Side-Chain Swaps in a Minibinder Against a FeoA-Like Protein

The target is a ferrous iron transporter FeoA-like domain-containing protein from Verrucomicrobiota, or possibly one domain of it.

Target sequence: MSVTPLSQLLPGQYGKLASLNPERSVDQRLMALGLLPGMVLKLVRKAPLGDPLAIEFAGQVVSLRLTEAQNILIDVAADCPIQRPRPPA

Starting minibinder, 91 residues: HERRFLAYIYDQDTMEIIKEKEITEEQYYKVSKNDNIGEILRDLGFDIDEDLIEDTGRPVPSIGDDGDNPAMMIDFKIKGEPLVLSKFEIN

A model of the two together, with the target as the first chain:
């Protein structure tokens, strides 16, 4: 099992939410939007200066700060559906 | 204490930064994701020809911050080019 901060994913990568800390406001907002441990999310965009980031889950896209993403742990184990980023044409 | 804020515009497809500037705390808090992108760009002091902007801007909702005026990410277009405006506080 390999756990990494969300901030370390590459654009286009998928991963599973590894855990939530219900005391953090960002984690509470993720839960309110329906993102729970074990669910798949995608890093859609990492702005060129590293902040902010955009993630997609459950048919919705949201943005968050780099410092917030650093605290969100993602399981990137082999049984997670991971697609390689497609290069632009 | 002295808080610092950054705003930049980049190409959504290539991720190339087109324009970047440090903005004031007043500029940071004045603009809202509910504003038209042209108004936001003008209030942030970007010299962009507003007649070239093709839409009003599409904000990416933020789940971070306390909600005061969180970091902003807005998708917009100039003459078919998909661009992104972002602003955030730096330490």
């Amino acid at each position: 099992m390999s756990v990494t901060p969300l901030s370390q994913l590459l654009p286009g990568q998928y991963g599973k939410l590894a855990s939530l800390n219900p005391e953090r406001s960002v984690d509470q907002r993720l839960m309110a939007l329906g993102l729970l441990p074990g669910m798949v999310l995608k890093l859609v965009r990492k702005a060129p200066l590293g902040d902010p980031l955009a993630i997609e889950f459950a048919g919705q896209v949201v943005s968050l700060r780099l410092t917030e993403a650093q605290n969100i742990l993602i399981d990137v184990a082999a049984d997670c559906p991971i697609q390689r980023p497609r290069p632009p044409a | 204490h002295e808080r610092r804020f950054l705003a930049y515009i980049y190409d959504q497809d290539t991720m190339e930064i087109i324009k970047e500037k440090e903005i004031t705390e007043e500029q940071y808090y004045k603009v809202s994701k509910n504003d038209n992108i042209g108004e936001i760009l003008r209030d942030l002091g970007f010299d962009i020809d507003e007649d070239l902007i093709e839409d009003t801007g599409r904000p990416v909702p933020s789940i971070g911050d306390d909600g005061d005026n969180p970091a902003m990410m807005i998708d917009f277009k100039i003459k078919g080019e998909p661009l992104v405006l972002s602003k955030f506080e730096i330490n």

The site on the target includes a loop running from A47 to P52, a strand surface bearing R45, L53, A54 and V61 through L64, and a helical patch around V26, R29, L30 and L33. Target R65 lies in a loop just beyond the strands.

Nothing here is measured in a laboratory: both the structures and the effect of each step are computed predictions. Each step makes swaps in the best binder so far, called the parent, and is judged against it.

1. Per the model, P61I with M73F probably lowers affinity sharply. Both are binder loop positions: the P61 backbone hydrogen-bonds to target S63, while M73 rests against target R45, P52, L53 and A54. A rigid ring may fit that patch less well than flexible methionine, but the variant has no reliable placement on the target, and either swap could be responsible. The starting design remains the parent.

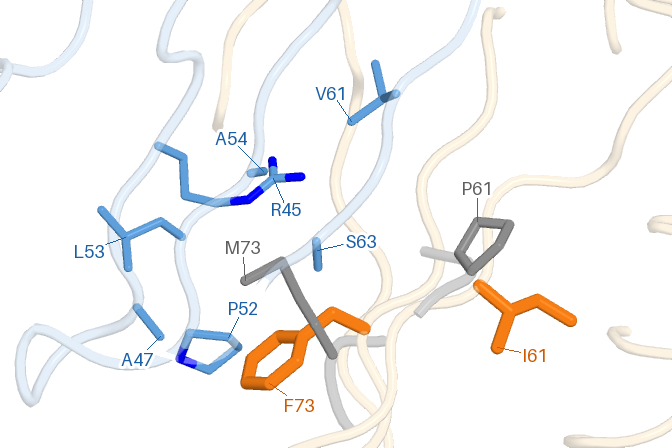
Binder swaps M73F and P61I near target R45, P52, A54 and S63, with old side chains gray, new ones orange and target residues blue. Only one of the repeated predictions is pictured each time, with dashes for its possible hydrogen bonds; the text follows the consensus of the predictions, so the two can differ.

2. A71S with F88Y pushes predicted binding far downward. In the parent, loop residue A71 has no consistent contact, and F88, on the fourth strand, lies against target D51, P52 and R65. Each swap adds a hydroxyl, which is costly to bury without a partner, though the modelled complex is too uncertain to confirm that explanation.

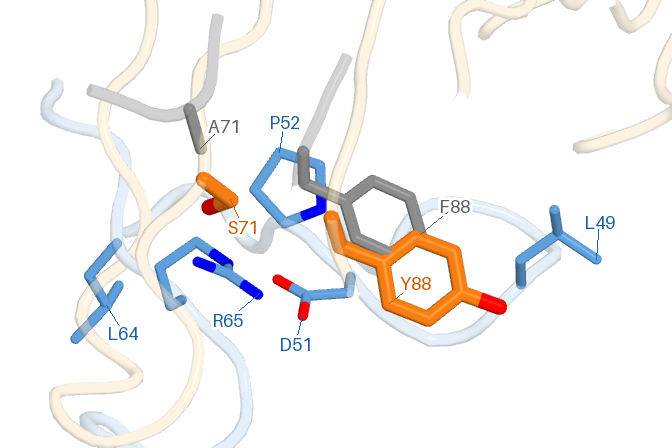
F88Y and A71S, overlaid on the parent's pose, with target D51, P52, L64 and R65.

3. When M72Y and M73F enter the parent, computed binding is greatly weakened. Binder M72 only grazes target P52, whereas its loop neighbor M73 covers the patch around that proline. The new rings cannot be located with confidence. M73F has now appeared in two losses, which casts suspicion on it without isolating it.

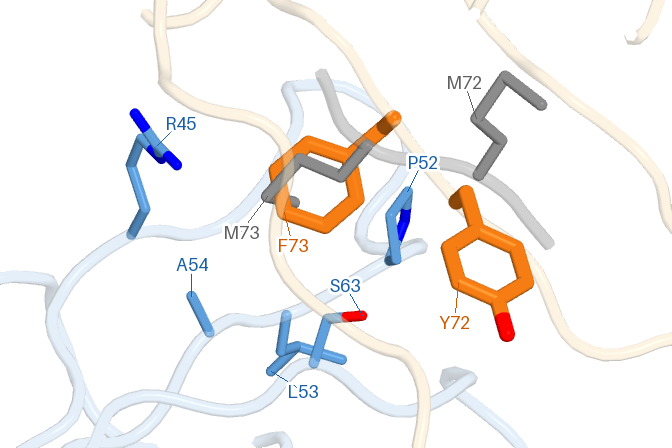
M73F and M72Y beside target R45, P52, L53, A54 and S63.

4. The model suggests that I63M with S86D cuts affinity steeply. Binder loop residue I63 nestles among target V26, R29, L30 and V62 and pairs its backbone with target S63; binder S86 has no lasting contact. No dependable complex emerges. Methionine may fit this largely nonpolar surface less well than branched isoleucine, or aspartate may unsettle the binder's fourth strand.

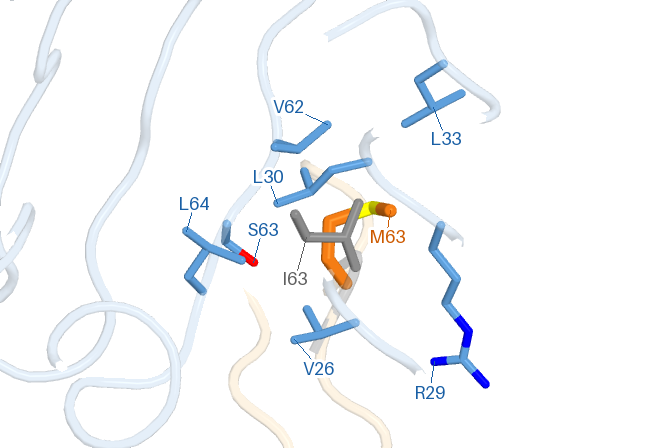
I63M among target V26, R29, L30, L33 and V62.

5. I17W with D65Y drives expected binding sharply downward. In the parent's loops, I17 touches target P48 and the D65 backbone hydrogen-bonds to target R29. Two bulky aromatics could crowd these spots, but the model cannot settle where the variant sits.

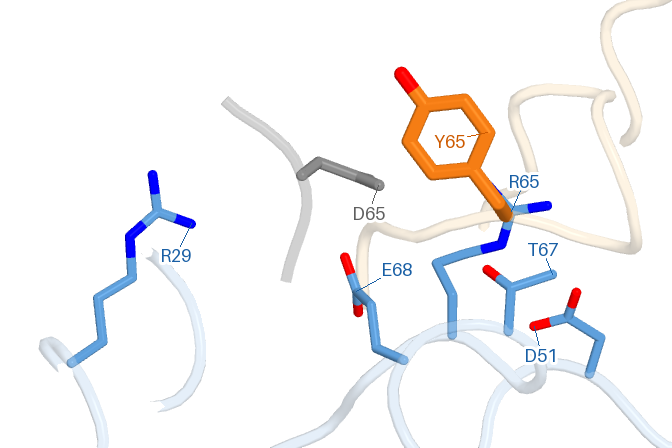
D65Y, superimposed on the parent's pose, near target R29, R65 and E68.

6. With E20Q and E89D introduced, predicted binding is much weaker. Binder E20, on the second strand, holds no steady contact, while E89, on the fourth, bonds through its backbone to target R65. The variant's position is unresolved, and the old contacts do not explain so large a loss from such mild swaps.

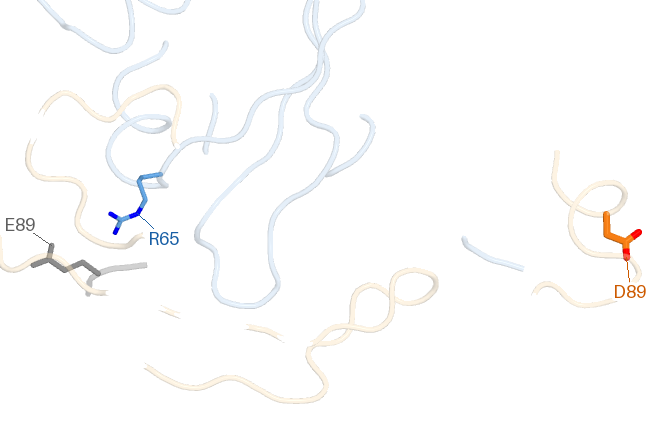
E89D and target R65, with the variant laid onto the parent's pose.

7. Per the model, E20V with S86N probably reduces affinity greatly. Neither strand position engages the target consistently in the parent, and the variant yields no trustworthy arrangement. Contacts offer no explanation, although an effect on the binder's own sheet is possible.

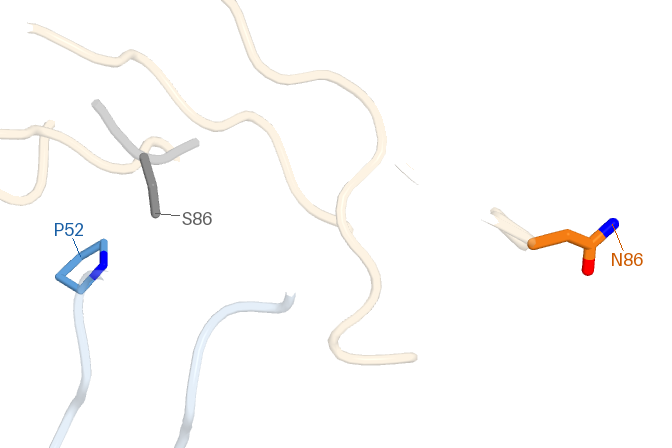
S86N, overlaid on the parent's pose, next to target P52.

8. L6F with D13N pushes predicted binding upward. Binder L6, on the first strand, only brushes target L49, as loop residue D13 does target P88, and neither replacement makes a steady contact. Elsewhere, binder A71 now settles against target S63 and L64, so the benefit may come indirectly from a change in seating. Both swaps are carried forward.

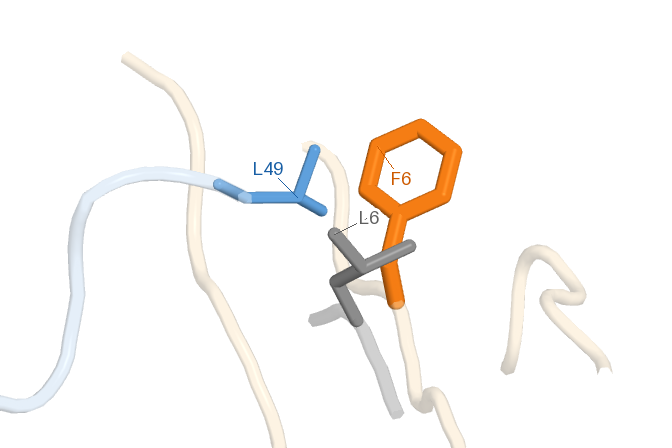
L6F shown with target L49.

9. When E20K and K79D are introduced, modelled binding is greatly improved. Where E20 only skimmed target L49, K20 packs against it, perhaps using the hydrocarbon stretch of lysine. Binder loop position 79 has no steady contact before or after. Binder Y8 gains a hydrogen bond to the target L49 backbone, while Q12 stops packing against target R45, and M15 against target A47. The contacts point toward E20K, but its share is not isolated. Both swaps join the parent.

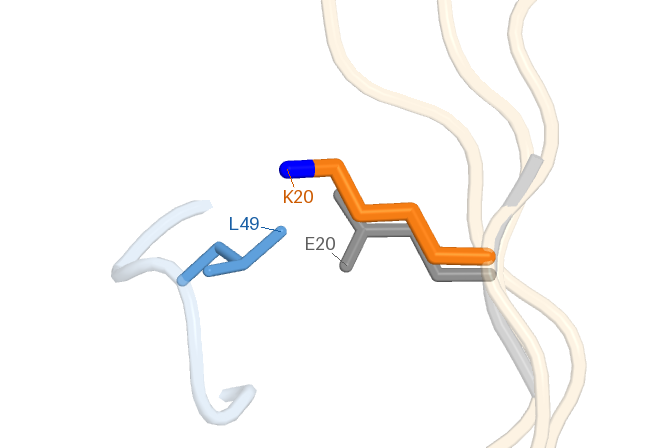
E20K shown with target L49.

10. The model indicates that V84S with E89P probably lowers affinity by a wide margin. These fourth-strand residues make only glancing contact with target R45 and R65, respectively, and the variant has no credible docking. Valine favors strands and proline usually interrupts them, so the damage may lie within the binder.

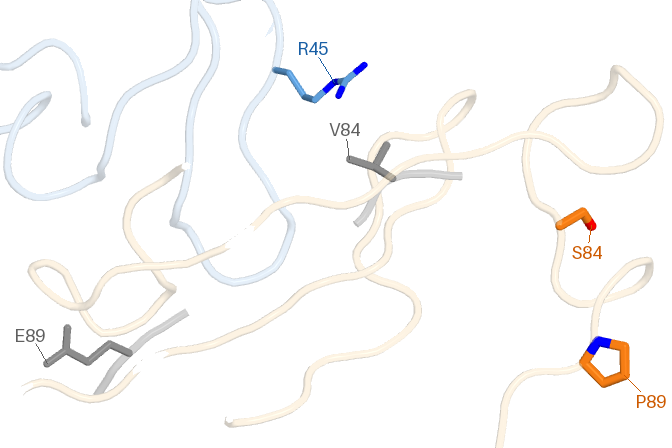
V84S and E89P, superimposed on the parent's pose, with target R45.

11. P61W with M72F sends computed binding far downward. Binder W61 keeps the backbone hydrogen bonds to target S63, and F72 merely grazes target P52, as methionine did, along with S63. Binder M15 trades target R45 for A47, while target L49 loses both the hydrogen bond from binder Y8 and the packing from K20. The rings may shift the binder while adding little themselves.

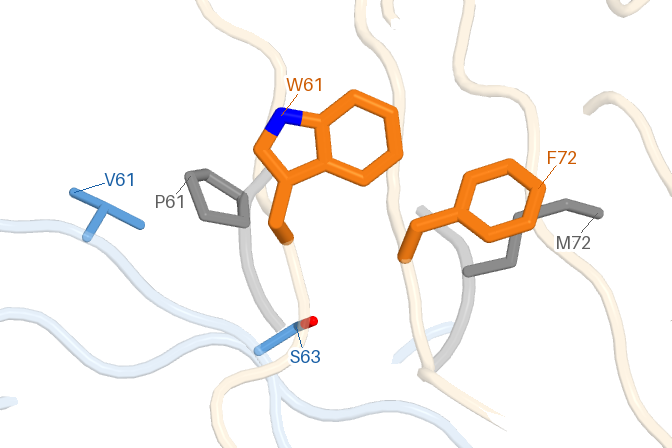
P61W and M72F near target V61 and S63.

12. When N69E and D75E are placed in the parent, predicted binding is weakened. Binder loop residue N69 hydrogen-bonds to target R65 through both backbone and side chain; E69 makes no stable contact, despite its complementary charge. On the third strand, E75 preserves the salt bridge to target R45 and adds packing there. Binder I63 gains target L33, but A71 loses target P52, L64 and R65, suggesting that the cost arises around the loop.

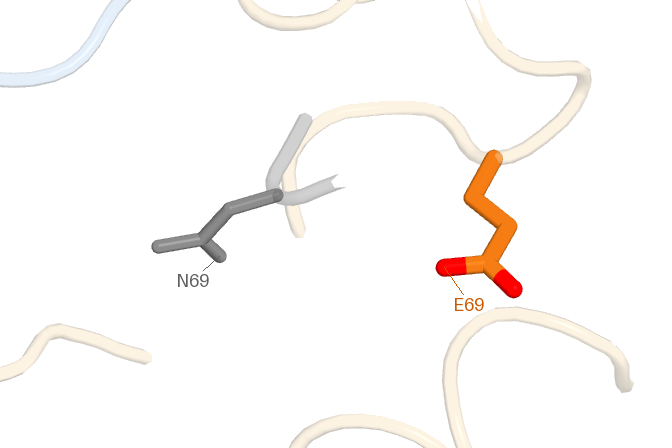
N69E, with the parent laid onto the variant's pose and no target residue close enough to draw.

13. Per the model, Y10E with A71G probably causes a large drop in affinity. Binder Y10, on the first strand, covers target A47 and P48, and A71 tucks against target P52, S63, L64 and R65. New contacts cannot be assigned reliably. Glutamate would put a charge against a nonpolar surface, while glycine would remove a methyl group and loosen the loop.

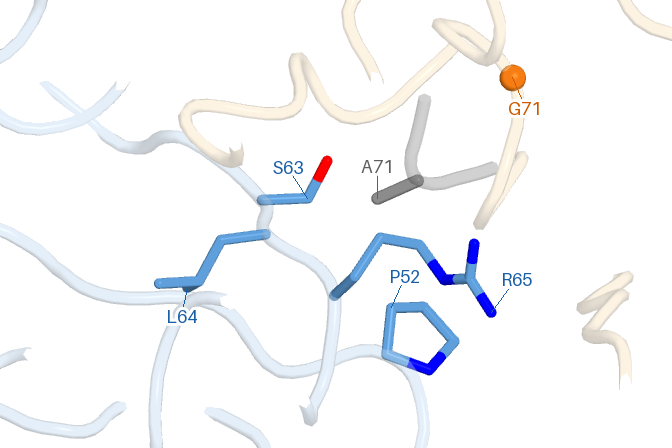
A71G, overlaid on the parent's pose, with target P52, S63, L64 and R65.

14. P61F with N69F pushes expected binding steeply downward. Binder F61 retains the bonds to target S63 and adds packing against target L33 and V62, and binder M73 reaches target A47. However, F69 gives up the hydrogen bonds to target R65. Also lost are the binder Y8 bond and K20 packing at target L49, and M15 packing at target R45. The added nonpolar contact apparently cannot repay these losses.

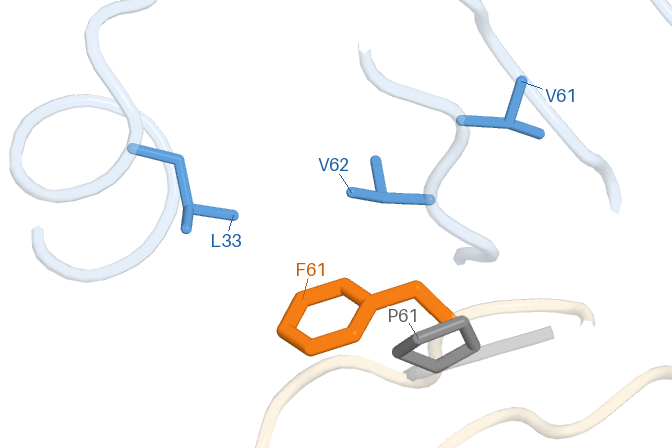
P61F beside target L33, V61 and V62.

15. Once P61M and K87I are introduced, modelled binding is much poorer. Binder P61 bonds to target S63, whereas K87, on the fourth strand, lightly touches target D51 and P52. The variant's placement is uncertain. Losing proline's rigidity, or lysine's charge near an aspartate, could contribute.

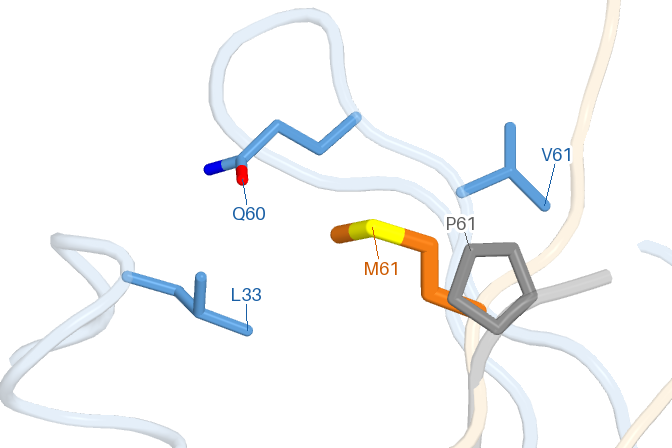
P61M beside target L33, Q60 and V61.

16. According to the model, Y10R with S62Q probably lowers affinity severely. Binder loop residue S62 scarcely meets target S63, but Y10 packs against target A47 and P48. No convincing complex forms. Both a negative and a positive replacement for Y10 have now accompanied large losses, consistent with a need for its ring, though neither is tested alone.

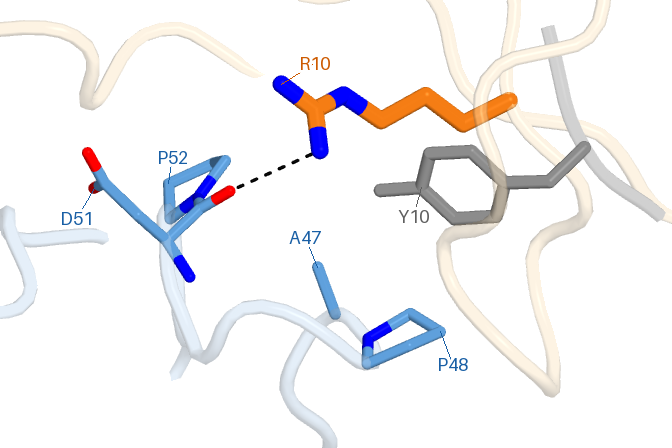
Y10R near target A47, P48, D51 and P52.

17. D65P with D75T moves predicted binding far downward. In this parent, the D65 backbone hydrogen-bonds to target S25 and E68, and D75 forms the salt bridge with target R45. Neither replacement holds a contact, plausibly because proline lacks a backbone NH and threonine lacks a charge. Binder Y8 also loses its bond to target L49, while binder M15 and M73 slip off target R45 and L53, respectively.

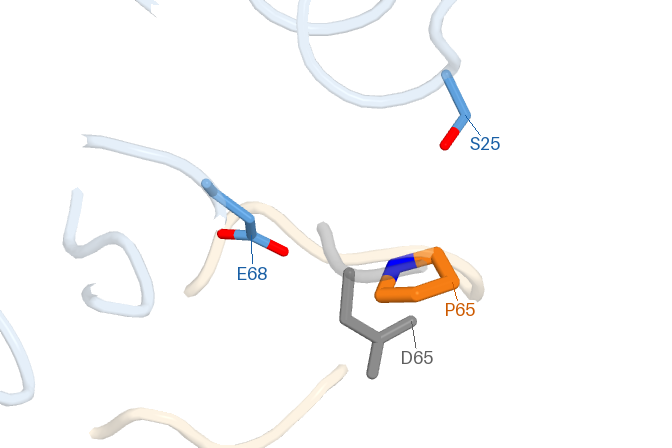
D65P shown with target S25 and E68.

18. When V60Y and P61I enter the parent, computed binding is greatly weakened. Binder loop residue V60 lies along target V61, V62 and S63, with a backbone hydrogen bond to S63. Y60 gains a bond to target R45 and packing on target A54, but surrenders the V62 contact and the S63 bond. Binder I61 keeps its backbone bonds, yet Y8 again loses its bond to target L49. Since several replacements retain those backbone bonds and still fare badly, P61 may matter for shaping the loop.

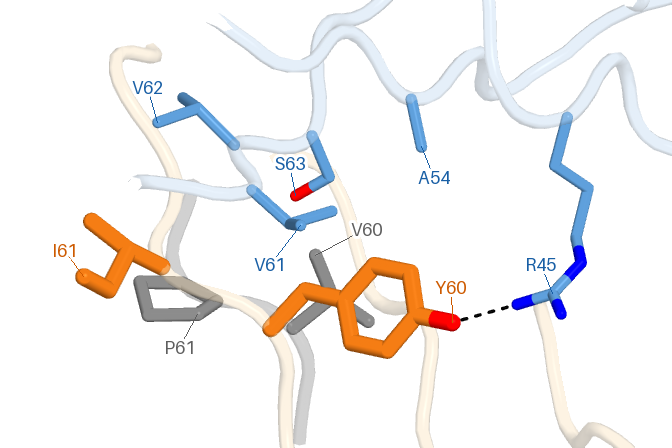
V60Y and P61I with target R45, A54, V61, V62 and S63.

19. Per the model, Y8V with M15W probably lowers affinity sharply. Binder Y8, on the first strand, packs against target P48 and L49 and hydrogen-bonds to the backbone of target L49 and D51. Valine, shorter and lacking a hydroxyl, keeps none of this. In the binder loop, W15 retains methionine's contact with target R45 but not P48. Binder I17 and F88 also lose target L49 and D51, respectively, suggesting a looser hold on the whole target loop.

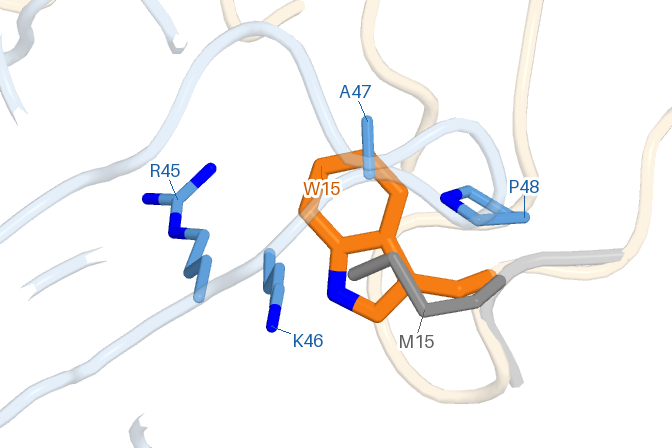
M15W near target R45, K46, A47 and P48.

The best design overall comes from step 9. It carries L6F, D13N, E20K and K79D, has a confidently modelled interface, and is predicted to bind far better than the start.

Final sequence: HERRFFAYIYDQNTMEIIKKKEITEEQYYKVSKNDNIGEILRDLGFDIDEDLIEDTGRPVPSIGDDGDNPAMMIDFKIDGEPLVLSKFEIN

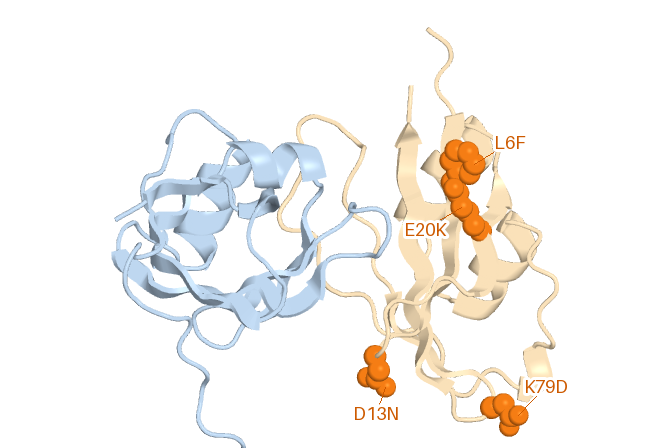
The whole final complex, with the target pale blue, the binder pale orange and side chains that differ from the start as orange spheres.

Because every swap comes paired with another, preferences at single positions remain inferences. The predictions favor a binder that surrounds target A47, P48 and L49 with tyrosines at 8 and 10, nonpolar side chains at 15 and 17, and a long side chain such as lysine at 20. Along the target strand, they favor compact V60, rigid P61 and branched I63, all bonding through their backbones to target S63, with I63 also reaching the helical patch. Around target P52, they favor small A71 and flexible M73, with binder S86 alongside and F88 against target D51. Two target arginines take polar partners: an acid at binder position 75 for R45, and neutral asparagine at 69 for R65.

The predictions argue against bulky rings at binder positions 60, 61, 72 and 73, a charge at 10, a short side chain at 8, and proline at 65 or 89. Above all, they favor keeping the hydrogen bonds to target L49, S63 and R65 over trading them for extra packing.